Mutations in a nanobody modelled against a Bacillales DUF1033 protein

The starting design is a 122-residue nanobody whose framework and three CDR loops all meet its target, a DUF1033 domain-containing protein from Bacillales, possibly represented here by a single domain. All structures are computed, and every change in binding is a prediction rather than a measurement.

Target: MYMYKIIYMKADYEPWWQFDGWEEYIVSTKQFDTEQQFQMALNHLLAQFRNKYEFEAHKNERFYAFWSEDECEFCEACDDDAQIYHGIIVLTPEAITR

Starting nanobody: QVQLQESGGGSVQAGGSLTLSCAASGYIDSIERMGWFRQAPGKENEGVAAIRWGNGHTTYADSVKGRFTISRDNAKDTVYLRMNSLKPEDTAIYYCASFSLGGRPGEIIEYWGQGTQVTVSS

Predicted structure:
């Protein structure tokens, strides 16, 4: 049984890195039964994020990263400020196979 | 086009150290970020460490924090991964990757090296 999912995460890296432990930074996960429901929800979310954040990068229509330069948090391990990314991960029946 | 060449892999006993190198060539002015991924047998590819090209900010997987250090040589287009306190669990093929914004707004263009094997024996 394949499902459509949209995962929203916040981390100091883009979602396509998938560093070990990345699941701890998930803010929300939404599931959809149909492609239509999924596409409507994704389009709405992307439009909202494109209005809210200064910058976007995306990879393979599966990973989206949104950020603004003034949204940083001090990173003790880095001894510097770390850029915060709002990440969207898209899972579809086709994407799950790759 | 960006071309990436890894070197420095090999075999080492647990507790040992290795340093991987990744030399970038070609159209390197477009690079925004570089880093390392690894793939162990039977596992998914996972990020290990990343460095932002312009300002040098680094990010690490939780499992390697404190043991691995990613760095860039500003005089050369080379990124290093210094791996200390190696564990058998670090055994994998390590891939260098670079990420650039493409010609379309927001699109990422990614380039990958061929990979270098790191084997850590107990």
């Amino acid at each position: 049984m394949y499902m459509y999912k949209i995962i929203y995460m916040k981390a100091d890296y883009e979602p396509w890195w998938q560093f070990d432990g990345w699941e701890e930074y998930i803010v929300s996960t939404k599931q959809f039964d149909t492609e239509q429901q999924f596409q409507m929800a994704l389009n709405h979310l992307l439009a909202q994020f494109r209005n809210k954040y200064e910058f976007e990068a995306h990879k393979n229509e599966r990973f989206y990263a949104f950020w603004s330069e003034d949204e940083c948090e001090f990173c003790e391990a880095c001894d510097d400020d770390a850029q915060i990314y709002h990440g969207i991960i898209v899972l579809t029946p086709e994407a799950i196979t790759r | 086009q960006v071309q990436l060449q890894e070197s420095g892999g090999g075999s080492v006993q647990a507790g040992g150290s290795l340093t991987l190198s990744c030399a970038a060539s070609g159209y390197i002015d477009s690079i925004e970020r570089m880093g390392w991924f690894r793939q162990a047998p039977g596992k998914e590819n996972e990020g290990v460490a990343a460095i932002r090209w312009g300002n040098g900010h680094t990010t690490y997987a939780d499992s390697v924090k404190g043991r691995f250090t990613i760095s860039r040589d500003n005089a050369k287009d080379t990124v290093y991964l210094r791996m200390n306190s190696l564990k058998p669990e670090d055994t994998a093929i390590y891939y260098c990757a670079s990420f650039s914004l493409g010609g379309r707004p927001g699109e990422i263009i990614e380039y990958w090296g061929q990979g270098t094997q790191v084997t850590v024996s107990s």

Numbering runs sequentially along each chain, without an antibody scheme. The nanobody's F37, A50 and F99 gather around target W17, to which its G47 makes a backbone hydrogen bond. R33 in CDR1 pairs with target E14, and H57 in CDR2 reaches target D80 and D81. CDR3 lies along the target strand bearing A57, H58 and K59. Each round is compared with the incumbent, the best design so far.

Round 1. R52T+G106L+E110K sends computed binding sharply down. No reliable pose emerges, so the new contacts are unknown. Previously, R52 in CDR2 grazes target Q83 and Y85, while in CDR3, G106 bonds to the backbone of target H58 and E110 forms a salt bridge with target K59. Putting lysine opposite lysine plausibly causes repulsion, but the mutations cannot be judged separately.

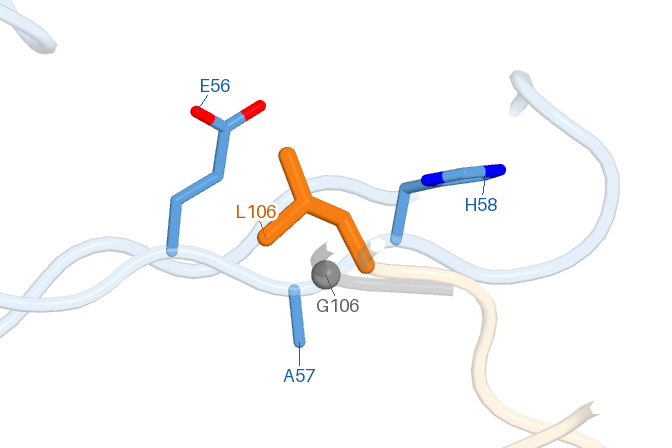
G106L beside target E56, A57 and H58, with the old side chain gray, the new one orange and target residues blue, as in all close-ups. The close-ups each come from a single predicted structure, whose polar contacts are dashed; only those that persist from model to model count as bonds in the text.

Round 2. With G35H+E110G, computed binding goes far down, and again the model cannot place the nanobody confidently. G35 in CDR1 originally just brushes target W17, so a histidine ring may crowd that tryptophan. Glycine at 110 also removes the carboxylate that pairs with target K59. Either change could be responsible.

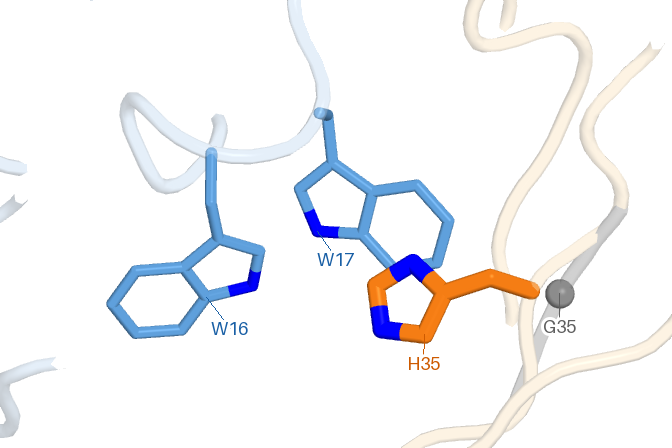
G35H near target W16 and W17, with the variant laid onto the earlier design's pose.

Round 3. G106P+E107D, both in CDR3, brings computed binding down. P106 keeps the backbone bonding to target H58 and adds packing on target A57, and D107 rests against H58, which E107 hardly reaches. However, the nanobody's I108 stops packing on those same residues, and its F99 leaves target K59. The loop may be resettling at the expense of its hydrophobic contacts.

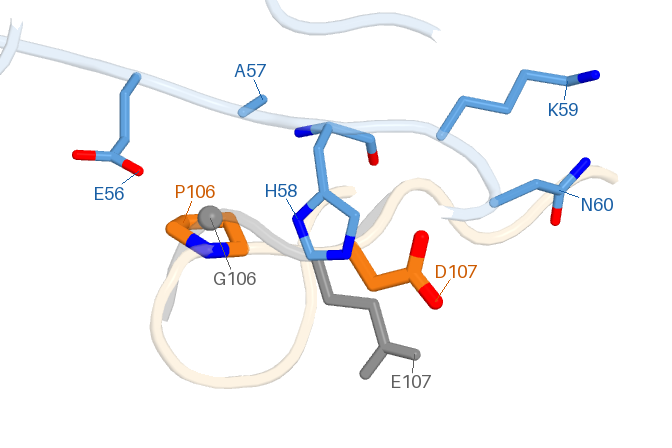
G106P+E107D beside target E56, A57, H58, K59 and N60.

Round 4. Computed binding goes down with T58S+G106L. In CDR2, serine loses the faint contact of T58 with target C78. In CDR3, L106 retains the backbone bond to target H58 and adds packing on target E56. Elsewhere, the nanobody's E107 settles against H58, but its R33 loses a hydrogen bond to target Y85. That loss may contribute, though the contacts offer no clear explanation.

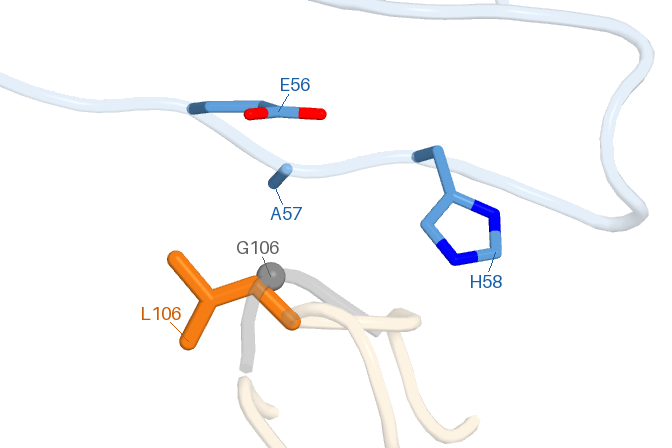
G106L with target E56, A57 and H58.

Round 5. E110T alone takes computed binding down. The CDR3 glutamate both packs against target K59 and forms a salt bridge with it, whereas threonine offers only a hydrogen bond. A short, neutral side chain appears to be a poor substitute for one that lies along the lysine and complements its charge.

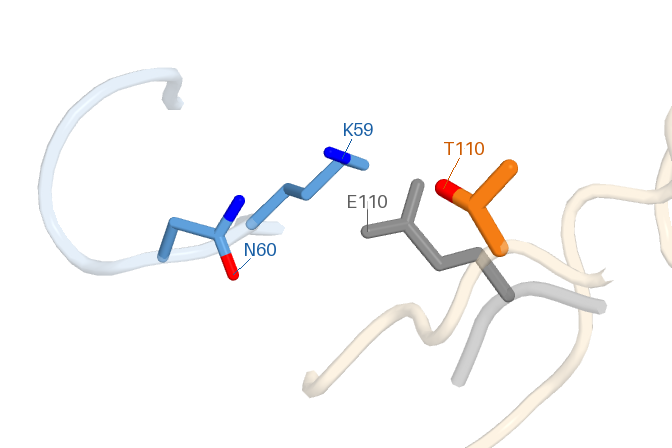
E110T with target K59 and N60.

Round 6. For A50L+F99V, computed binding goes down, and the pose is too uncertain to read. In the incumbent, A50 in CDR2 touches target W17, and F99 in CDR3 covers target W16, W17 and K59. Leucine may crowd the tryptophans while valine leaves them less covered, but neither effect is isolated. The starting design remains the incumbent.

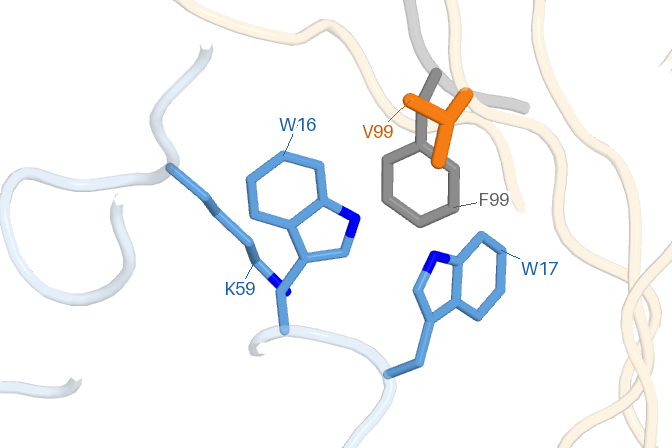
F99V with target W16, W17 and K59.

Round 7. H57Y takes computed binding up. The CDR2 histidine hydrogen-bonds to target D80 and the backbone of D81. Tyrosine instead hydrogen-bonds to target D12 and packs against D12, C75, C78 and A82. The cysteines and alanine provide a fairly nonpolar surface, which probably suits the larger, more hydrophobic ring. This variant becomes the incumbent.

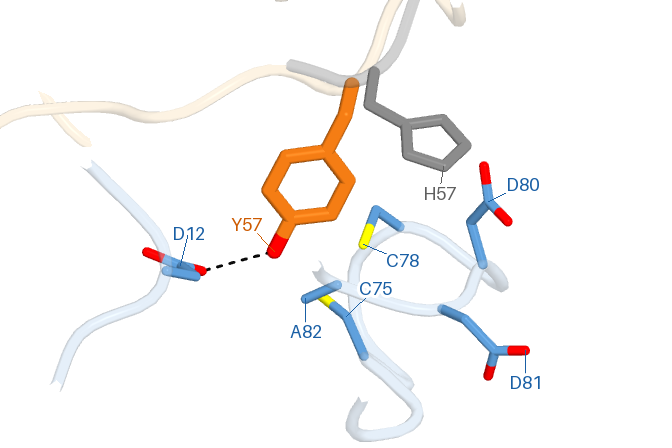
H57Y among target D12, C75, C78, D80, D81 and A82.

Round 8. With F99Y, computed binding goes down. The CDR3 ring still lies against target W16 and W17 but no longer reaches target K59, and the nanobody's Y57 loses target C75. The added hydroxyl finds no hydrogen-bond partner on the target, so it may bring an uncompensated polar group into a tryptophan-lined site.

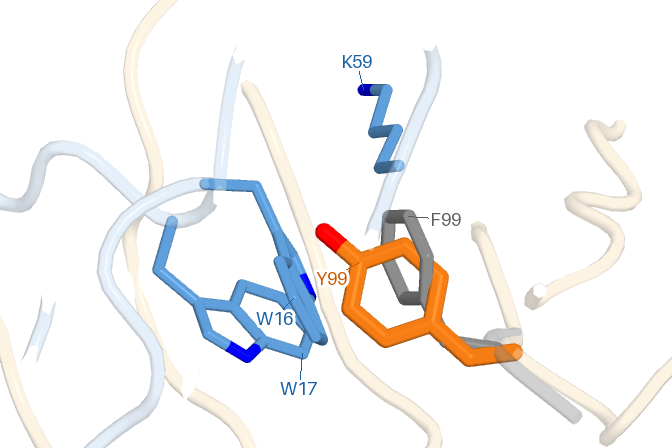
F99Y with target W16, W17 and K59.

Round 9. R33M+G35Q+T59Y drives computed binding steeply down and leaves no dependable pose. Methionine cannot reproduce the salt bridge of R33 with target E14 or its hydrogen bond to target Y85. The other mutations add bulk where small residues lie near target aromatics, G35 by W17 and T59 in CDR2 against Y13 and F19. Lost polar bonds and crowding are both possible causes.

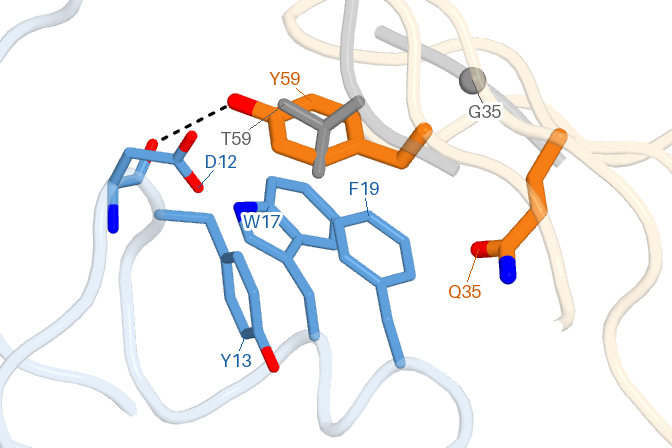
T59Y and G35Q with target D12, Y13, W17 and F19.

Round 10. Computed binding goes up with Y57F+F99W. F57 gives up the hydrogen bond to target D12 yet keeps the packing on D12, C75, C78 and A82, suggesting that the ring matters more than the hydroxyl. W99 stays on target W16, exchanges W17 and K59 for E14 and A57, and hydrogen-bonds to E14, presumably through its indole nitrogen. The gain belongs to the pair, and both are carried forward.

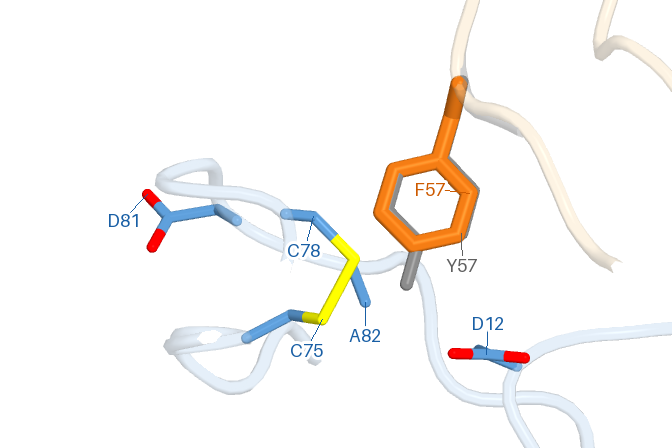
Y57F with target D12, C75, C78, D81 and A82.

Round 11. R33S+W99F+P105R moves computed binding up. S33 only grazes target W17, surrendering the arginine's contacts with target Y13, E14 and Y85, but the nanobody's R52 takes over the E14 salt bridge and packs on Y85. The restored F99 covers target W16 and W17, and the nanobody's L101 shifts from target A57 to W67.

In CDR3, where P105 scarcely meets target H58, R105 forms a salt bridge with target E56, packs on R50 and E56, and hydrogen-bonds to the backbone of R50 and Y53. This new anchor is a likely contributor, although the round does not isolate it. All three mutations enter the incumbent.

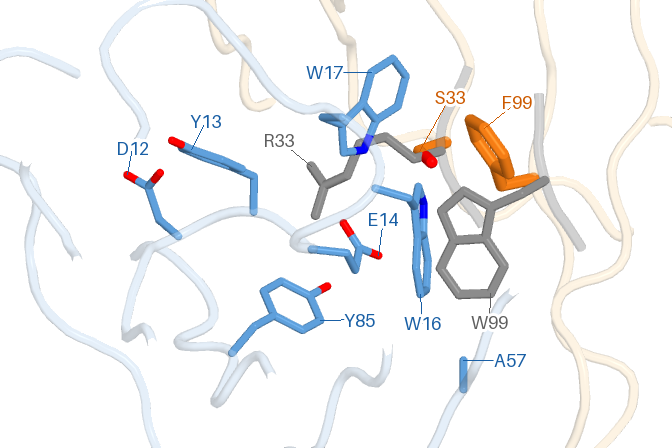
W99F and R33S with target D12, Y13, E14, W16, W17, A57 and Y85.

Round 12. S33R+I108P brings computed binding down. R33 regains target E14 and Y85, but the nanobody's R52 loses its salt bridge and packing there, as though the arginines compete for one site. In CDR3, P108 keeps target W16 and K59 while losing A57 and the backbone bond to H58, and neighbouring E107 stops packing on H58. Proline has no amide hydrogen to donate, which probably disrupts pairing with the target strand.

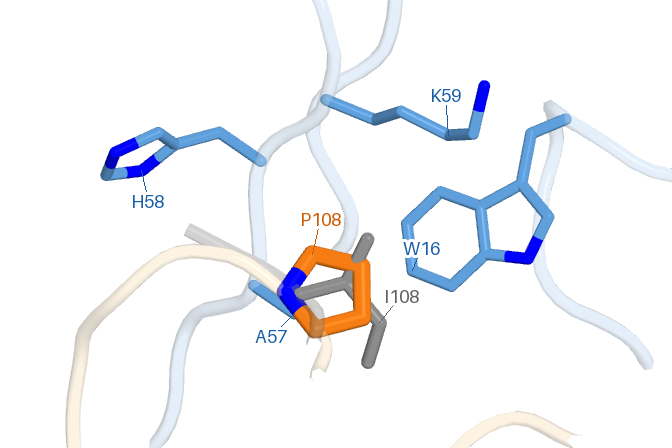
I108P with target W16, A57, H58 and K59.

Round 13. With R52V+R105Q+E110Q, computed binding goes a long way down. Each mutation removes a salt bridge, to target E14, E56 and K59 respectively. V52 and Q105 hardly touch the target, although Q110 still packs on and hydrogen-bonds to K59. The nanobody's G47 also loses its bond to target W17, and its F57 slides from target D12 and C78 to D81 and Q83. Together, the charged pairs seem to hold the pose in place.

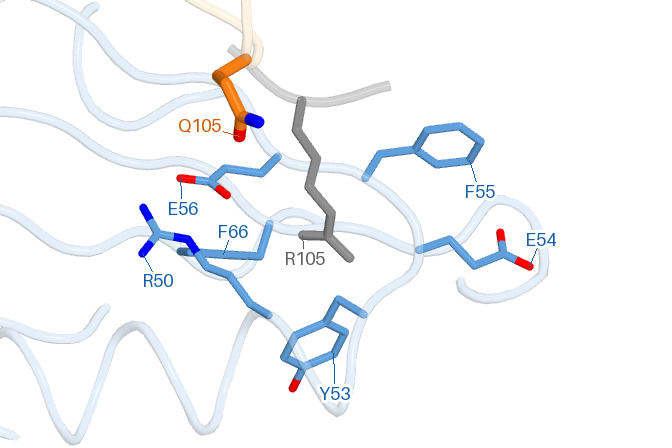
R105Q with target R50, Y53, E54, F55, E56 and F66.

Round 14. E107K leaves computed binding essentially unchanged. The CDR3 glutamate packs on target H58 and K59 and hydrogen-bonds to the backbone of N60, whereas lysine only skims H58. Since even charge reversal is tolerated, these contacts apparently contribute little overall. The incumbent keeps E107.

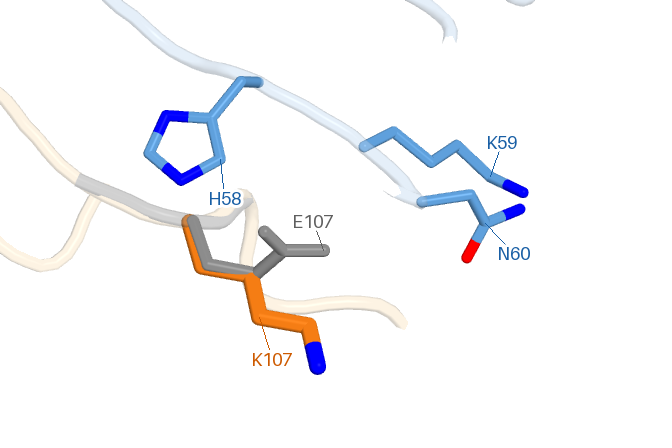
E107K with target H58, K59 and N60.

Round 15. Computed binding goes sharply down with R52S+R105Y+E107D. S52 makes no lasting contact, Y105 merely brushes target E56 and H58, and D107 barely reaches H58. As in round 13, the arginine salt bridges to target E14 and E56 vanish, the nanobody's G47 releases target W17, and its F57 leaves target D12 and C78. The repeated pattern points to the arginines, without apportioning the loss.

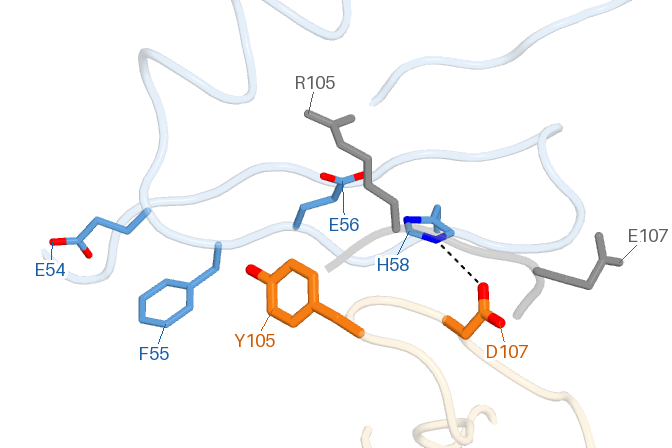
R105Y and E107D with target E54, F55, E56 and H58, the old binder laid onto the new pose.

Round 16. G35M+F99V sends computed binding far down. M35 gains packing on target W17 and F19, while V99 keeps W17 but cannot reach W16. The nanobody also loses the G47 bond to W17 and the packing of T59 and A61 on target Y13 and D20, respectively. Methionine may wedge the surfaces apart, though the missing ring at 99 could also matter.

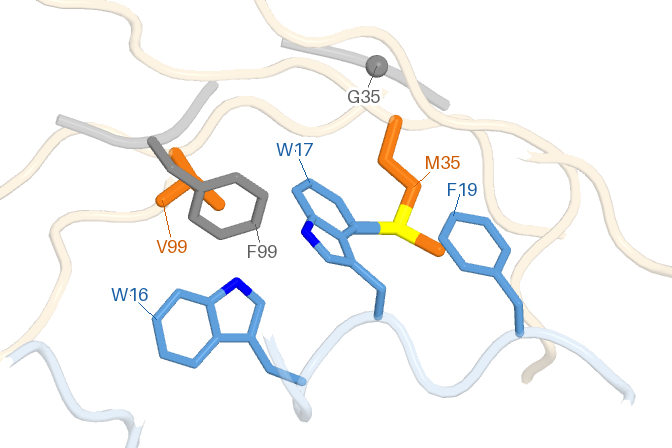
F99V and G35M with target W16, W17 and F19.

Round 17. G35Y by itself takes computed binding steeply down. Where glycine hardly touches the target, tyrosine packs on W17 and F19 and hydrogen-bonds to E14 and W17. Yet the nanobody's G47 and A50 both lose W17, and its F57 shifts off target D12 toward C72, D81 and Q83. Glycine probably leaves the room W17 needs to seat against the nanobody, consistent with the declines accompanying histidine, glutamine and methionine here.

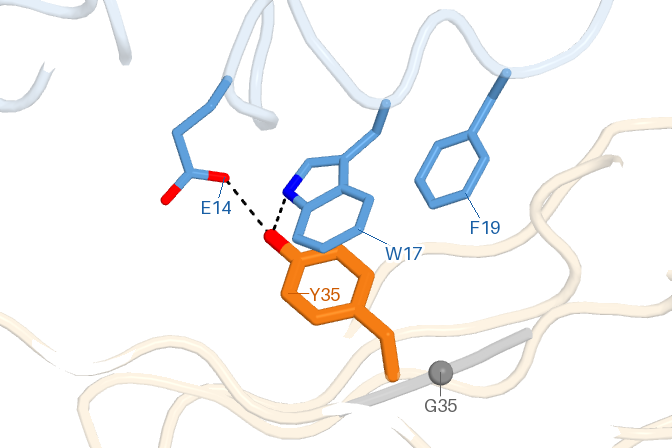
G35Y with target E14, W17 and F19.

Round 18. With R105Y, computed binding goes down. Y105 makes a backbone hydrogen bond to target H58 but loses the arginine's contacts with target R50, Y53 and E56. The nanobody's F99 gains target K59, while its A61 and S63 stop packing on target D20. This single mutation supports a contribution from R105, and suggests that the companion mutations deepen the fall in round 15.

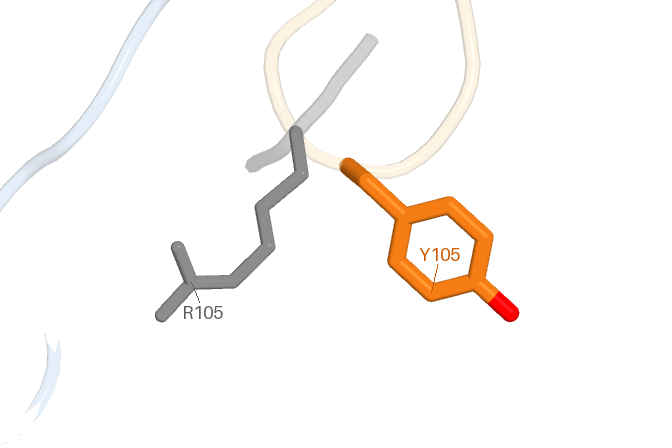
R105Y with the old binder laid onto the new pose, where no target residue is near enough to be drawn.

The best design overall is the round 11 variant, which differs from the start by R33S+H57F+P105R. Its computed binding is far higher than the start's, and its interface is modelled with confidence.

Final nanobody: QVQLQESGGGSVQAGGSLTLSCAASGYIDSIESMGWFRQAPGKENEGVAAIRWGNGFTTYADSVKGRFTISRDNAKDTVYLRMNSLKPEDTAIYYCASFSLGGRRGEIIEYWGQGTQVTVSS

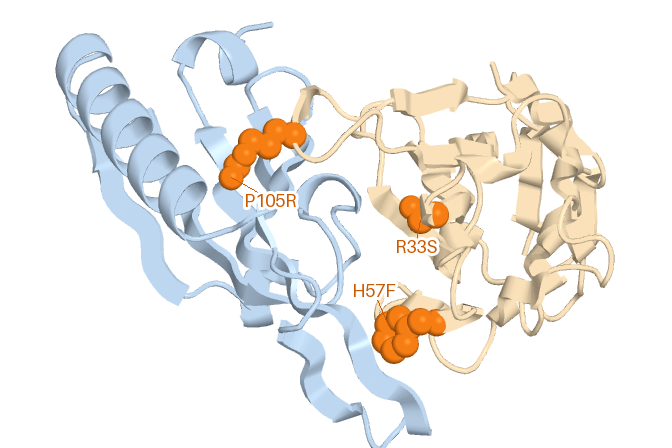
The whole final complex, with the target pale blue, the nanobody pale orange and side chains differing from the start as orange spheres.

The predictions favor a binder that leaves room for target W17. That means glycine at nanobody position 35, with F37, G47 and A50 around the tryptophan and a nonpolar ring at 99 covering both W16 and W17. Phenylalanine serves at 99, and tryptophan appears in one improved pair. Position 57 favors phenylalanine or tyrosine against target D12, C75, C78 and A82.

Around this core, the predictions favor complementary charges: nanobody R52 against target E14, R105 against E56, and E110 against K59. Nanobody R104 and E44 also pair with target E54 and R62, respectively, but are untested. G106 and I108 bond to the target strand through their backbones, while position 107 accepts either charge.

The predictions argue against bulk at 35, tyrosine at 99 and removal of the charges at 105 and 110. Less certainly, because these changes only occur in combinations, they disfavor valine at 99, leucine or proline at 106, proline at 108 and loss of R52. New contacts offer little predicted benefit when they displace the ones that seat the nanobody.